Reading a nanobody interface on ribosomal protein L25, one swap at a time

The target is 50S ribosomal protein L25 from Buchnera aphidicola; the sequence may be one domain of it.

Target sequence: MLKIDVLEKNRSGTNFSRNLRIKSKLPAIIYGNKQKNISIILDHDFIFNIHLQDQFYKNNLILMLNTMKYFVKVQSIHYHVFKPKLLHVDFILVDK

Starting nanobody, numbered straight through from its first residue: QVQLQESGGGLVQAGGSLRLSCKASGITVSTNLMTWYRQAPGKERELVALITVGGGTRTVDSVKGRFTISRDNVQNTVYLEMNNLKPEDTAVYYCNALRPRGVDRYWGQGTQVTVSS

Computed backbone of the complex, before any changes:
Amino acid sequence: MLKIDVLEKNRSGTNFSRNLRIKSKLPAIIYGNKQKNISIILDHDFIFNIHLQDQFYKNNLILMLNTMKYFVKVQSIHYHVFKPKLLHVDFILVDK
Amino acid sequence: QVQLQESGGGLVQAGGSLRLSCKASGITVSTNLMTWYRQAPGKERELVALITVGGGTRTVDSVKGRFTISRDNVQNTVYLEMNNLKPEDTAVYYCNALRPRGVDRYWGQGTQVTVSS
Repeated sequence: MLKIDVLEKNRSGTNFSRNLRIKSKLPAIIYGNKQKNISIILDHDFIFNIHLQDQFYKNNLILMLNTMKYFVKVQSIHYHVFKPKLLHVDFILVDK
Repeated sequence: QVQLQESGGGLVQAGGSLRLSCKASGITVSTNLMTWYRQAPGKERELVALITVGGGTRTVDSVKGRFTISRDNVQNTVYLEMNNLKPEDTAVYYCNALRPRGVDRYWGQGTQVTVSS
């Protein structure tokens, strides 16, 4: 099961992720939280490489946000029309 | 029903060239992310090249300068032009379509490429 380190979108700076280097930001949302969706930031180049693997879509994923673990499935991705680049990813919470 | 049909594989001498074709039906190649993958015996399937809806391309370093992805929107076909082939290019080559929004992915059956020394 893939584990993916992520950042919370609405926090300023990168102090939360000193051990997480993000060169290019990819916004994403985790749906299925009873109270509200969770806006996160992914490393674009990391996700671009792994999203080409079948297991990215077929298997559950673990998103690591600080000390929190979210068990998710990819619900949709949104690709740039012209560049080989991802624009957005939607995840849906699943039970572990 | 979506179908991707690869063709153009075969046996070729090292240094030779092949052109693979991926004919699509049930989807339009110009509105999907189209990708070539390959899988050698005993290895994981690996990316070779992709072309975006708008025509942007990417190839992996191991085939850069030797392989070119392109498409013909009228024929609804994606191509992989392979030049200066090497024995390490021997694999089954697969065509893949991914909708630019969503999670729908489609695979072809594959076409064998064998490069002899």

Every structure and every binding change described here is computed, by a model that judges predicted interfaces, and none has been measured.

1. Q: T52 sits in CDR2. What does T52→M do? A: The mutant is a poorer predicted binder, so the baseline stays as it is. T52's side chain hydrogen-bonds to the backbone of the target's V81 and F82 and rests against F82 and P84. With M52 the model settles on no reliable placement, so its new contacts can't be read. Methionine's side chain cannot replace those hydrogen bonds, which is a likely cost.

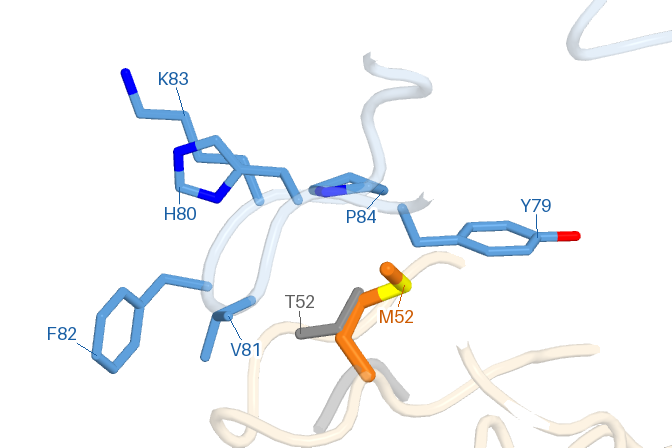
Close-up of T52→M, with the old side chain in gray, the new one in orange and target residues including V81, F82 and P84 in blue. The close-ups each come from a single predicted structure, whose polar contacts are dashed; some don't hold up in repeat predictions, and the text doesn't count them.

2. Q: What if CDR2 changes along with two neighbors in CDR3, as T52→I/P100→W/R101→W? A: Predicted binding is weaker, and the baseline holds. In the baseline, P100 pairs backbone to backbone with the target's Y79, while R101 hydrogen-bonds to H78 and lies against it. The mutant's interface is not predicted clearly enough to show what replaces these contacts. Isoleucine, like methionine, has no side-chain hydrogen bond to offer at 52, which may contribute, but the three swaps can't be separated.

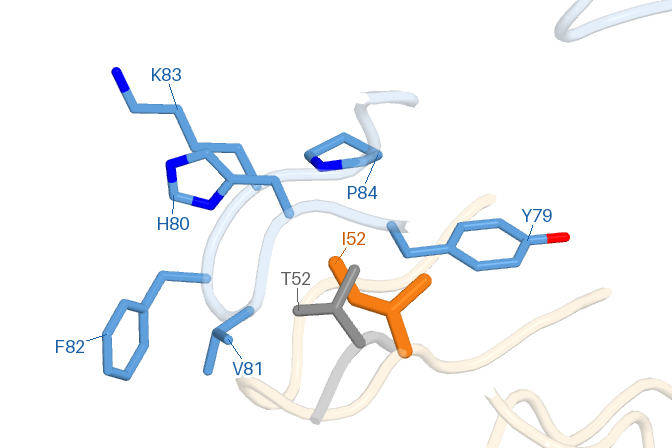
Close-up of T52→I beside the target's V81, F82, K83 and P84.

3. Q: Three CDR2 positions move together in V53→T/G54→N/R58→A. How does the mutant fare? A: It is expected to reduce affinity, and the baseline is kept. V53 touches the target's V81, G54 shares a backbone-to-backbone hydrogen bond with that same residue, and R58 lies across F48 and P84. None of the replacements has a dependable modelled position. Alanine is probably too short to cover F48 and P84 as R58 does, though any of the three swaps could be responsible.

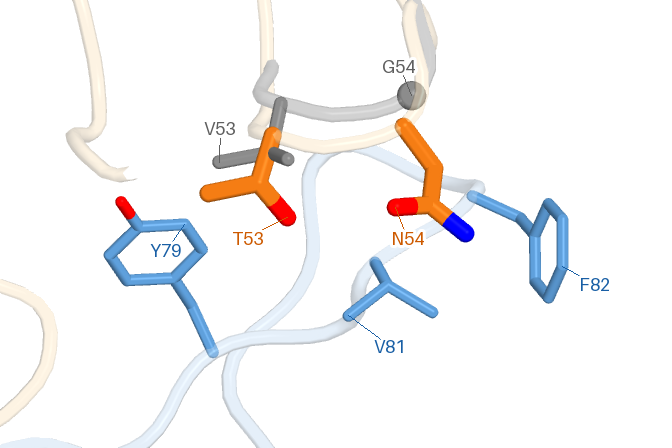
Close-up of V53→T and G54→N near the target's Y79, V81 and F82.

4. Q: One swap in each CDR: L33→R/R58→L/R101→K. What changes? A: Predicted binding is far stronger, and this mutant becomes the baseline. L33 only rested against the target's Y79. R33 keeps that contact, hydrogen-bonds to H51, and adds a hydrogen bond from its own backbone to Y79. L58 still covers F48 and P84, and K101 stays against H78 without R101's hydrogen bond. The polar reach of R33 is a plausible source of the gain, but the swaps arrived together, so none can be credited alone.

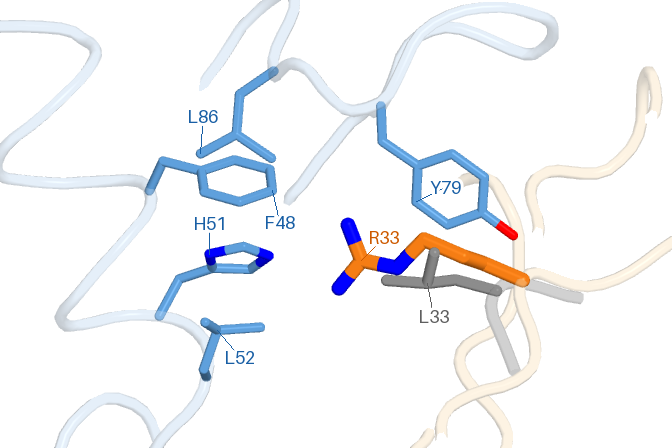
Close-up of L33→R, with the target's H51, L52 and Y79 among the residues drawn.

5. Q: On the new baseline, what follows from T52→Y in CDR2 with L98→M/V103→I in CDR3? A: This is a better predicted binder, and all three swaps carry forward. Y52 gives up T52's hydrogen bonds to the backbone of V81 and F82 but lies against the target's K83 and P84. M98 touches Y57 and I77 as well as Y79, where L98 met only Y79. I103 stays against Y57 and S76 but leaves V74. Perhaps the larger surface of tyrosine and the longer reach of methionine repay the lost bonds, though their shares are unknown.

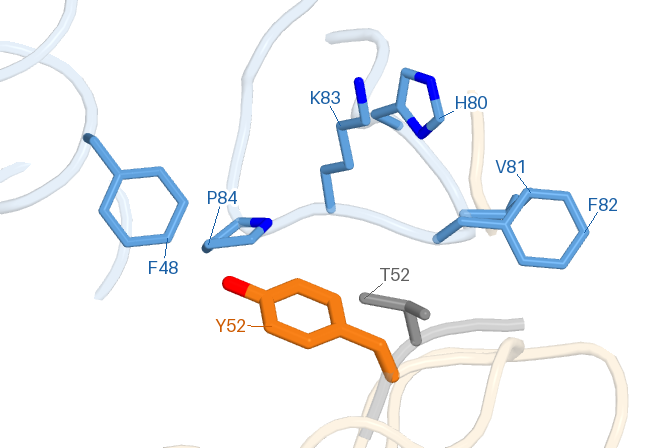
Close-up of T52→Y, with the target's V81, F82, K83 and P84 among the residues drawn.

6. Q: R33→G/Y52→F/G54→N touches CDR1 once and CDR2 twice. Does the interface hold? A: Predicted binding is much weaker, and the baseline is unchanged. R33 was bonded to the target's H51 and resting on H51 and Y79, Y52 lay against K83 and P84, and G54 paired with the backbone of V81. The model gives the mutant no trustworthy arrangement. Glycine has no side chain with which to reach H51, a likely part of the loss, but the other two swaps may share in it.

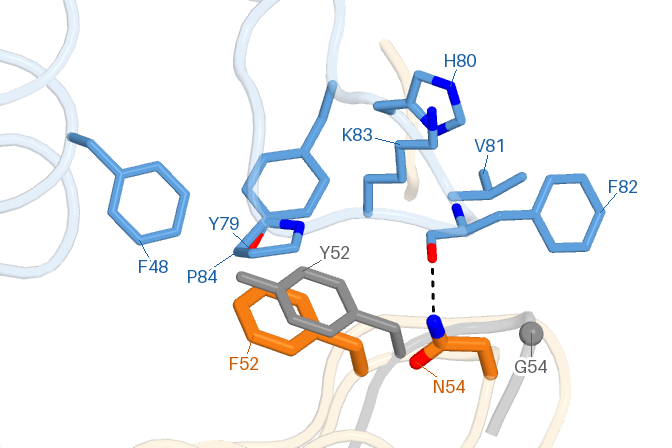
Close-up of Y52→F and G54→N near the target's V81, F82, K83 and P84.

7. Q: R99, in CDR3, sits at the fringe of the interface. What does R99→P do? A: Almost nothing: predicted affinity is about the same, and the baseline stays. Both R99 and P99 merely graze the target's Y79. Elsewhere I103 gains contact with Q75, while V53 loses a backbone-to-backbone bond with V81. Since R99's side chain does so little here, there is probably little to lose by replacing it.

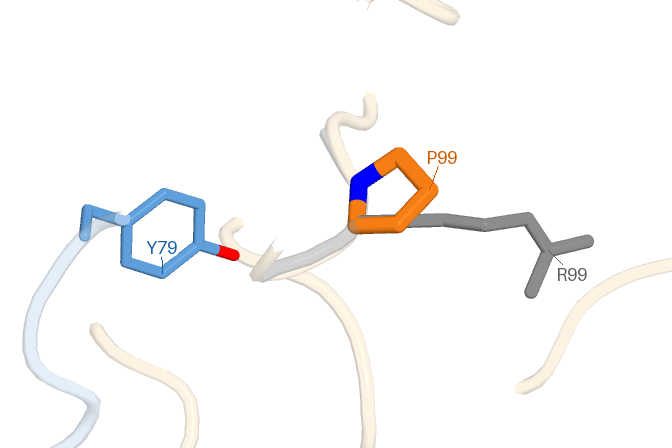
Close-up of R99→P beside the target's Y79.

8. Q: What comes of L50→V in CDR2 combined with K101→R/G102→T in CDR3? A: The mutant is a far poorer predicted binder, and the baseline remains. V50 sits more firmly against the target's L52 than L50 did, and R101 stays on H78 just as K101 did. T102 keeps its paired backbone bond with I77 but loses the one to S76. Y52 also leaves K83, and M98 leaves Y79. The extra bulk at 102 may disturb the backbone there, but the contacts don't single out a culprit.

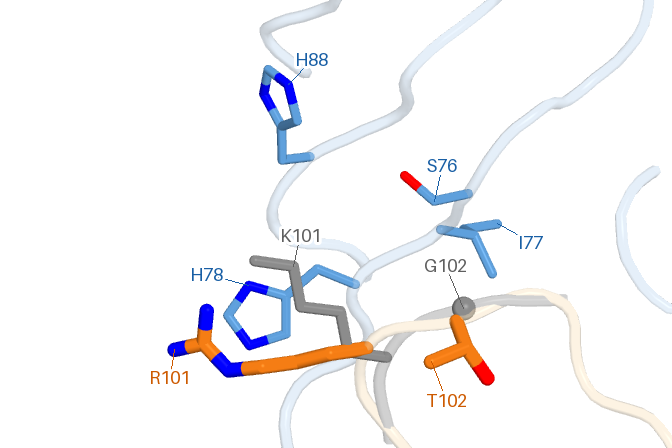
Close-up of K101→R and G102→T near the target's S76, I77 and H78.

9. Q: Position 50 again, now alone: what does L50→M do? A: It is expected to enhance affinity, and M50 joins the baseline. The contacts explain this poorly. Both L50 and M50 only brush the target's L52. Elsewhere, W107 gains a hydrogen bond to D54 while P100 loses touch with V81. Methionine is more flexible than leucine and may simply fit more easily, but that is a guess.

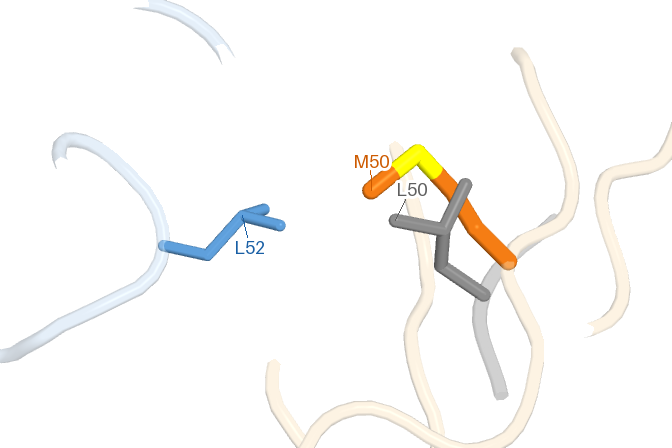
Close-up of L50→M beside the target's L52.

10. Q: Does R99→P behave differently now that M50 is in place? A: No, predicted binding is again level with the baseline, which is kept. P99 grazes the target's Y79 as lightly as R99 does. P100 gains contact with V81 and Y52 loses it, a near-even trade. The repeat supports the inference that this side chain contributes little.

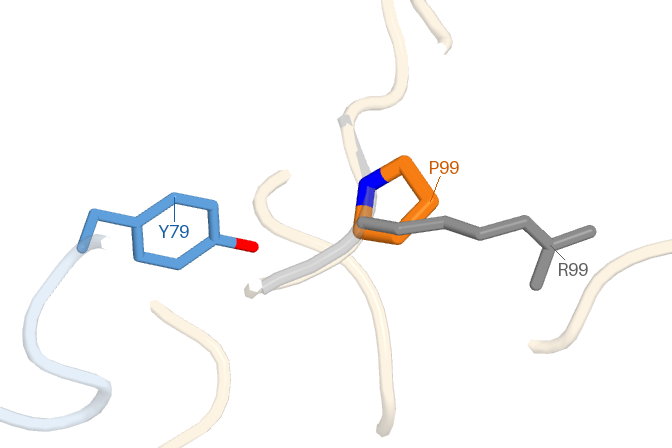
Close-up of R99→P beside the target's Y79, on the baseline carrying M50.

11. Q: What happens with G54→S in CDR2 and G102→S/I103→V in CDR3? A: Predicted binding drops sharply, and the baseline stands. S54 actually gains contacts: it keeps the backbone pairing with the target's V81, and its side chain bonds to the backbone of F82. But S102 loses the backbone bond to S76, V103 trades Y57 and V74 for Q75, and Y52 leaves V81 and K83. The scattered losses probably outweigh the local gain.

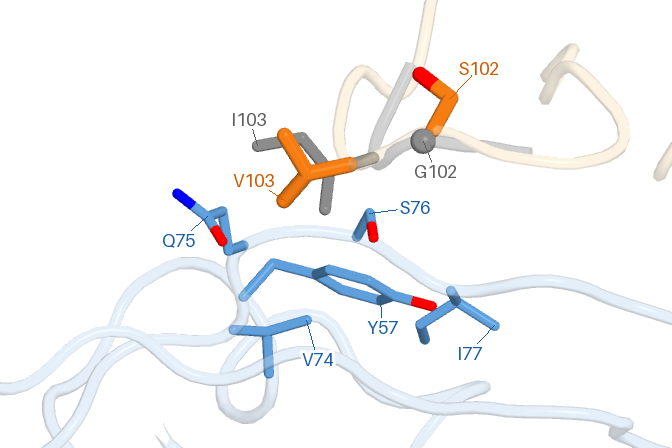
Close-up of G102→S and I103→V near the target's Y57, V74, Q75, S76 and I77.

12. Q: R33→L/Y52→D/M98→D alters all three CDRs. What is the result? A: The mutant is expected to reduce affinity greatly, so the baseline is retained. R33 bonds to the target's H51, Y52 covers V81, K83 and P84, and M98 lies among Y57, I77 and Y79. No reliable contacts can be read for the replacements. A charged aspartate at 98 would probably sit badly among those largely nonpolar neighbors, though the swaps can't be told apart.

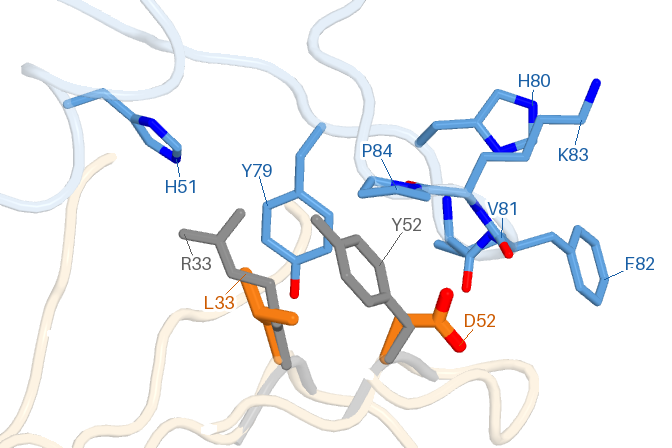
Close-up of R33→L and Y52→D, laid onto the earlier design's pose, near the target's H51, Y79, V81, K83 and P84.

13. Q: How does CDR3 take R99→K/G102→P/R105→Y? A: Badly: predicted binding is much weaker, and the baseline is unchanged. G102 makes backbone bonds to the target's S76 and I77. R105 forms a salt bridge with D54, bonds to the backbone of L52 and lies against Y57. The mutant's own contacts are too uncertain to describe. Tyrosine lacks the positive charge that pairs with D54, a likely cost, but proline at 102 may matter too.

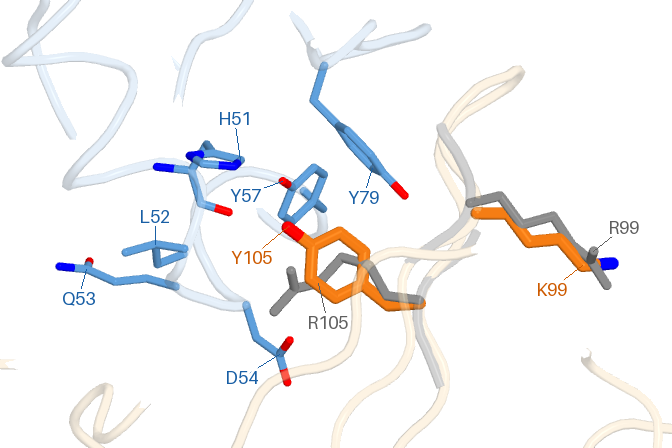
Close-up of R99→K and R105→Y, laid onto the earlier design's pose, near the target's L52, D54, Y57 and Y79.

14. Q: G56, in CDR2, has no steady contact with the target. What does G56→K add? A: Nothing much overall: the mutant is predicted to bind about as well as the baseline, which stays. K56 does lie against the target's P84, Y52 picks up Y79, and P100 picks up V81. These extra touches apparently add little.

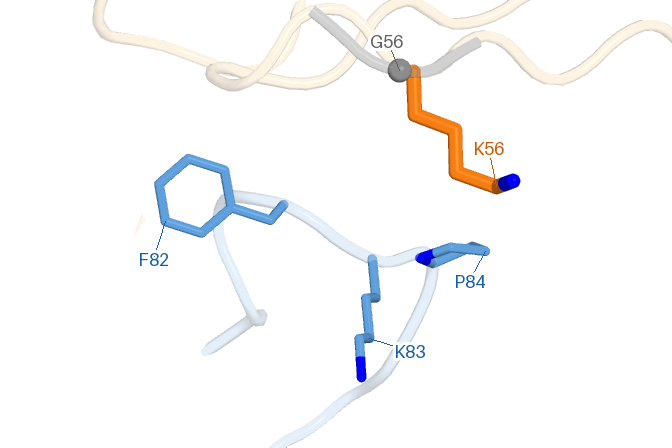
Close-up of G56→K near the target's F82, K83 and P84.

15. Q: R105 is now tested alone, with R105→W. What does the larger aromatic do? A: It makes a far poorer predicted binder, and the baseline is kept. W105 still lies against the target's D54 and Y57, but the salt bridge with D54 and the bond to the backbone of L52 are both gone. Uncharged tryptophan cannot form that salt bridge, which probably accounts for much of the loss.

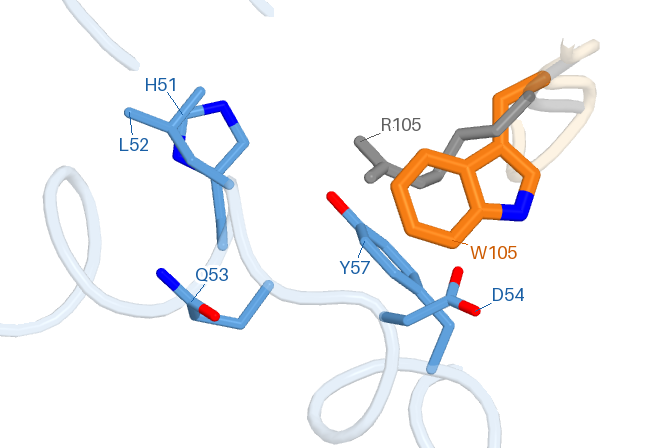
Close-up of R105→W near the target's L52, D54 and Y57.

16. Q: And R33 alone, with R33→S in CDR1? A: Predicted affinity falls steeply, and the baseline holds. R33 bonds to the target's H51 and lies against Y79, with a further bond from its backbone to Y79. The model finds no dependable placement for S33. Serine is polar but much shorter, so it probably cannot span the same distance.

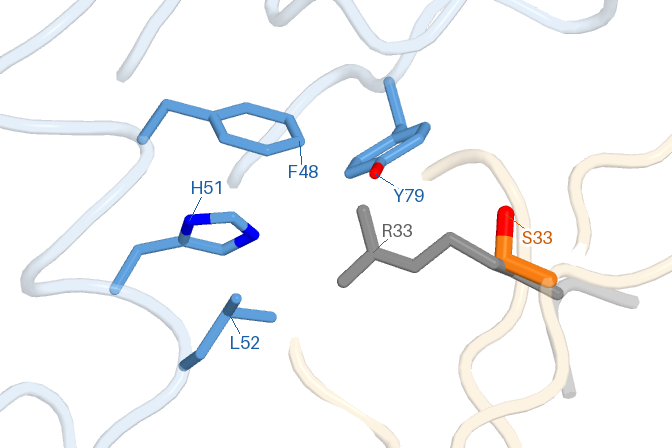
Close-up of R33→S near the target's H51, L52 and Y79.

17. Q: Last, three CDR3 neighbors: what does M98→K/R99→I/P100→Q do? A: Predicted binding is much weaker, and the baseline is not replaced. K98 keeps the target's Y57 and Y79 but loses I77, and I99 only skims Y79, as R99 did. Q100 gains H78 and V81. Farther off, R105 loses its bond to the backbone of L52, and Y37 no longer rests on that residue. A positive charge at 98, beside nonpolar I77, is a plausible problem, but the swaps came together.

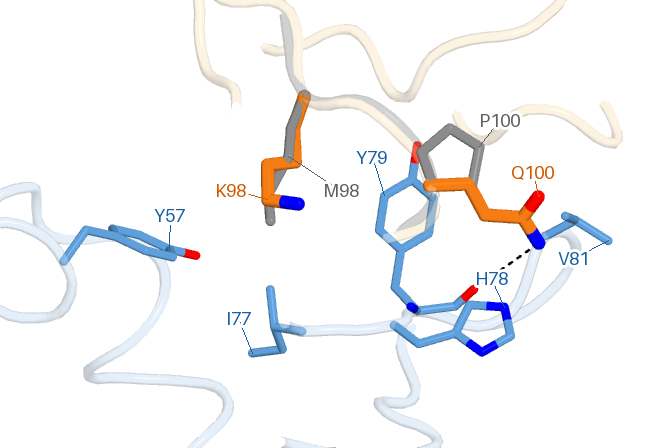
Close-up of M98→K and P100→Q near the target's Y57, I77, H78, Y79 and V81.

The best design overall is the baseline set by L50→M. Relative to the start it carries L33→R/L50→M/T52→Y/R58→L/L98→M/R101→K/V103→I, and its predicted binding is far stronger.

Best design: QVQLQESGGGLVQAGGSLRLSCKASGITVSTNRMTWYRQAPGKERELVAMIYVGGGTLTVDSVKGRFTISRDNVQNTVYLEMNNLKPEDTAVYYCNAMRPKGIDRYWGQGTQVTVSS

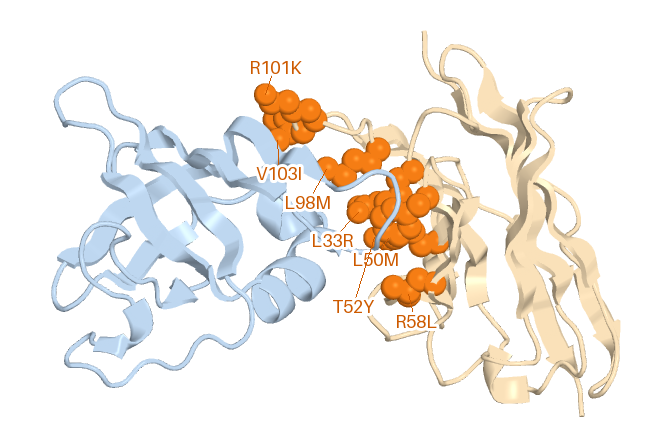
The whole complex, with the target in pale blue, the nanobody in pale orange and the side chains that differ from the start as orange spheres.

What does this target want from a binder? The predictions favor two arginines most clearly. At 33, a long, polar, positively charged side chain reaches the target's H51 and Y79, and serine alone costs a great deal. At 105, a positive charge answers D54, and tryptophan alone is a poor substitute despite its size.

Other lessons are softer, because the swaps came in groups. Position 52 seems to suit tyrosine, lying over V81, K83 and P84; methionine alone did worse than the original threonine. Position 98 seems to suit a flexible, uncharged side chain such as methionine among Y57, I77 and Y79, and both mutants with a charge there did badly. Glycine at 102 looks worth keeping for its backbone bonds to S76 and I77, since every mutant that replaced it lost ground. Glycine at 54 is a similar case, through its backbone bond with V81.

At 50, methionine is favored over leucine, for reasons the contacts don't show. Positions 56 and 99 look tolerant: lysine at 56 and proline at 99 changed little. Framework residues Y37, L47 and W107 also meet the target, at L52 and D54, but were never varied, so the predictions favor leaving them alone without showing that they are needed.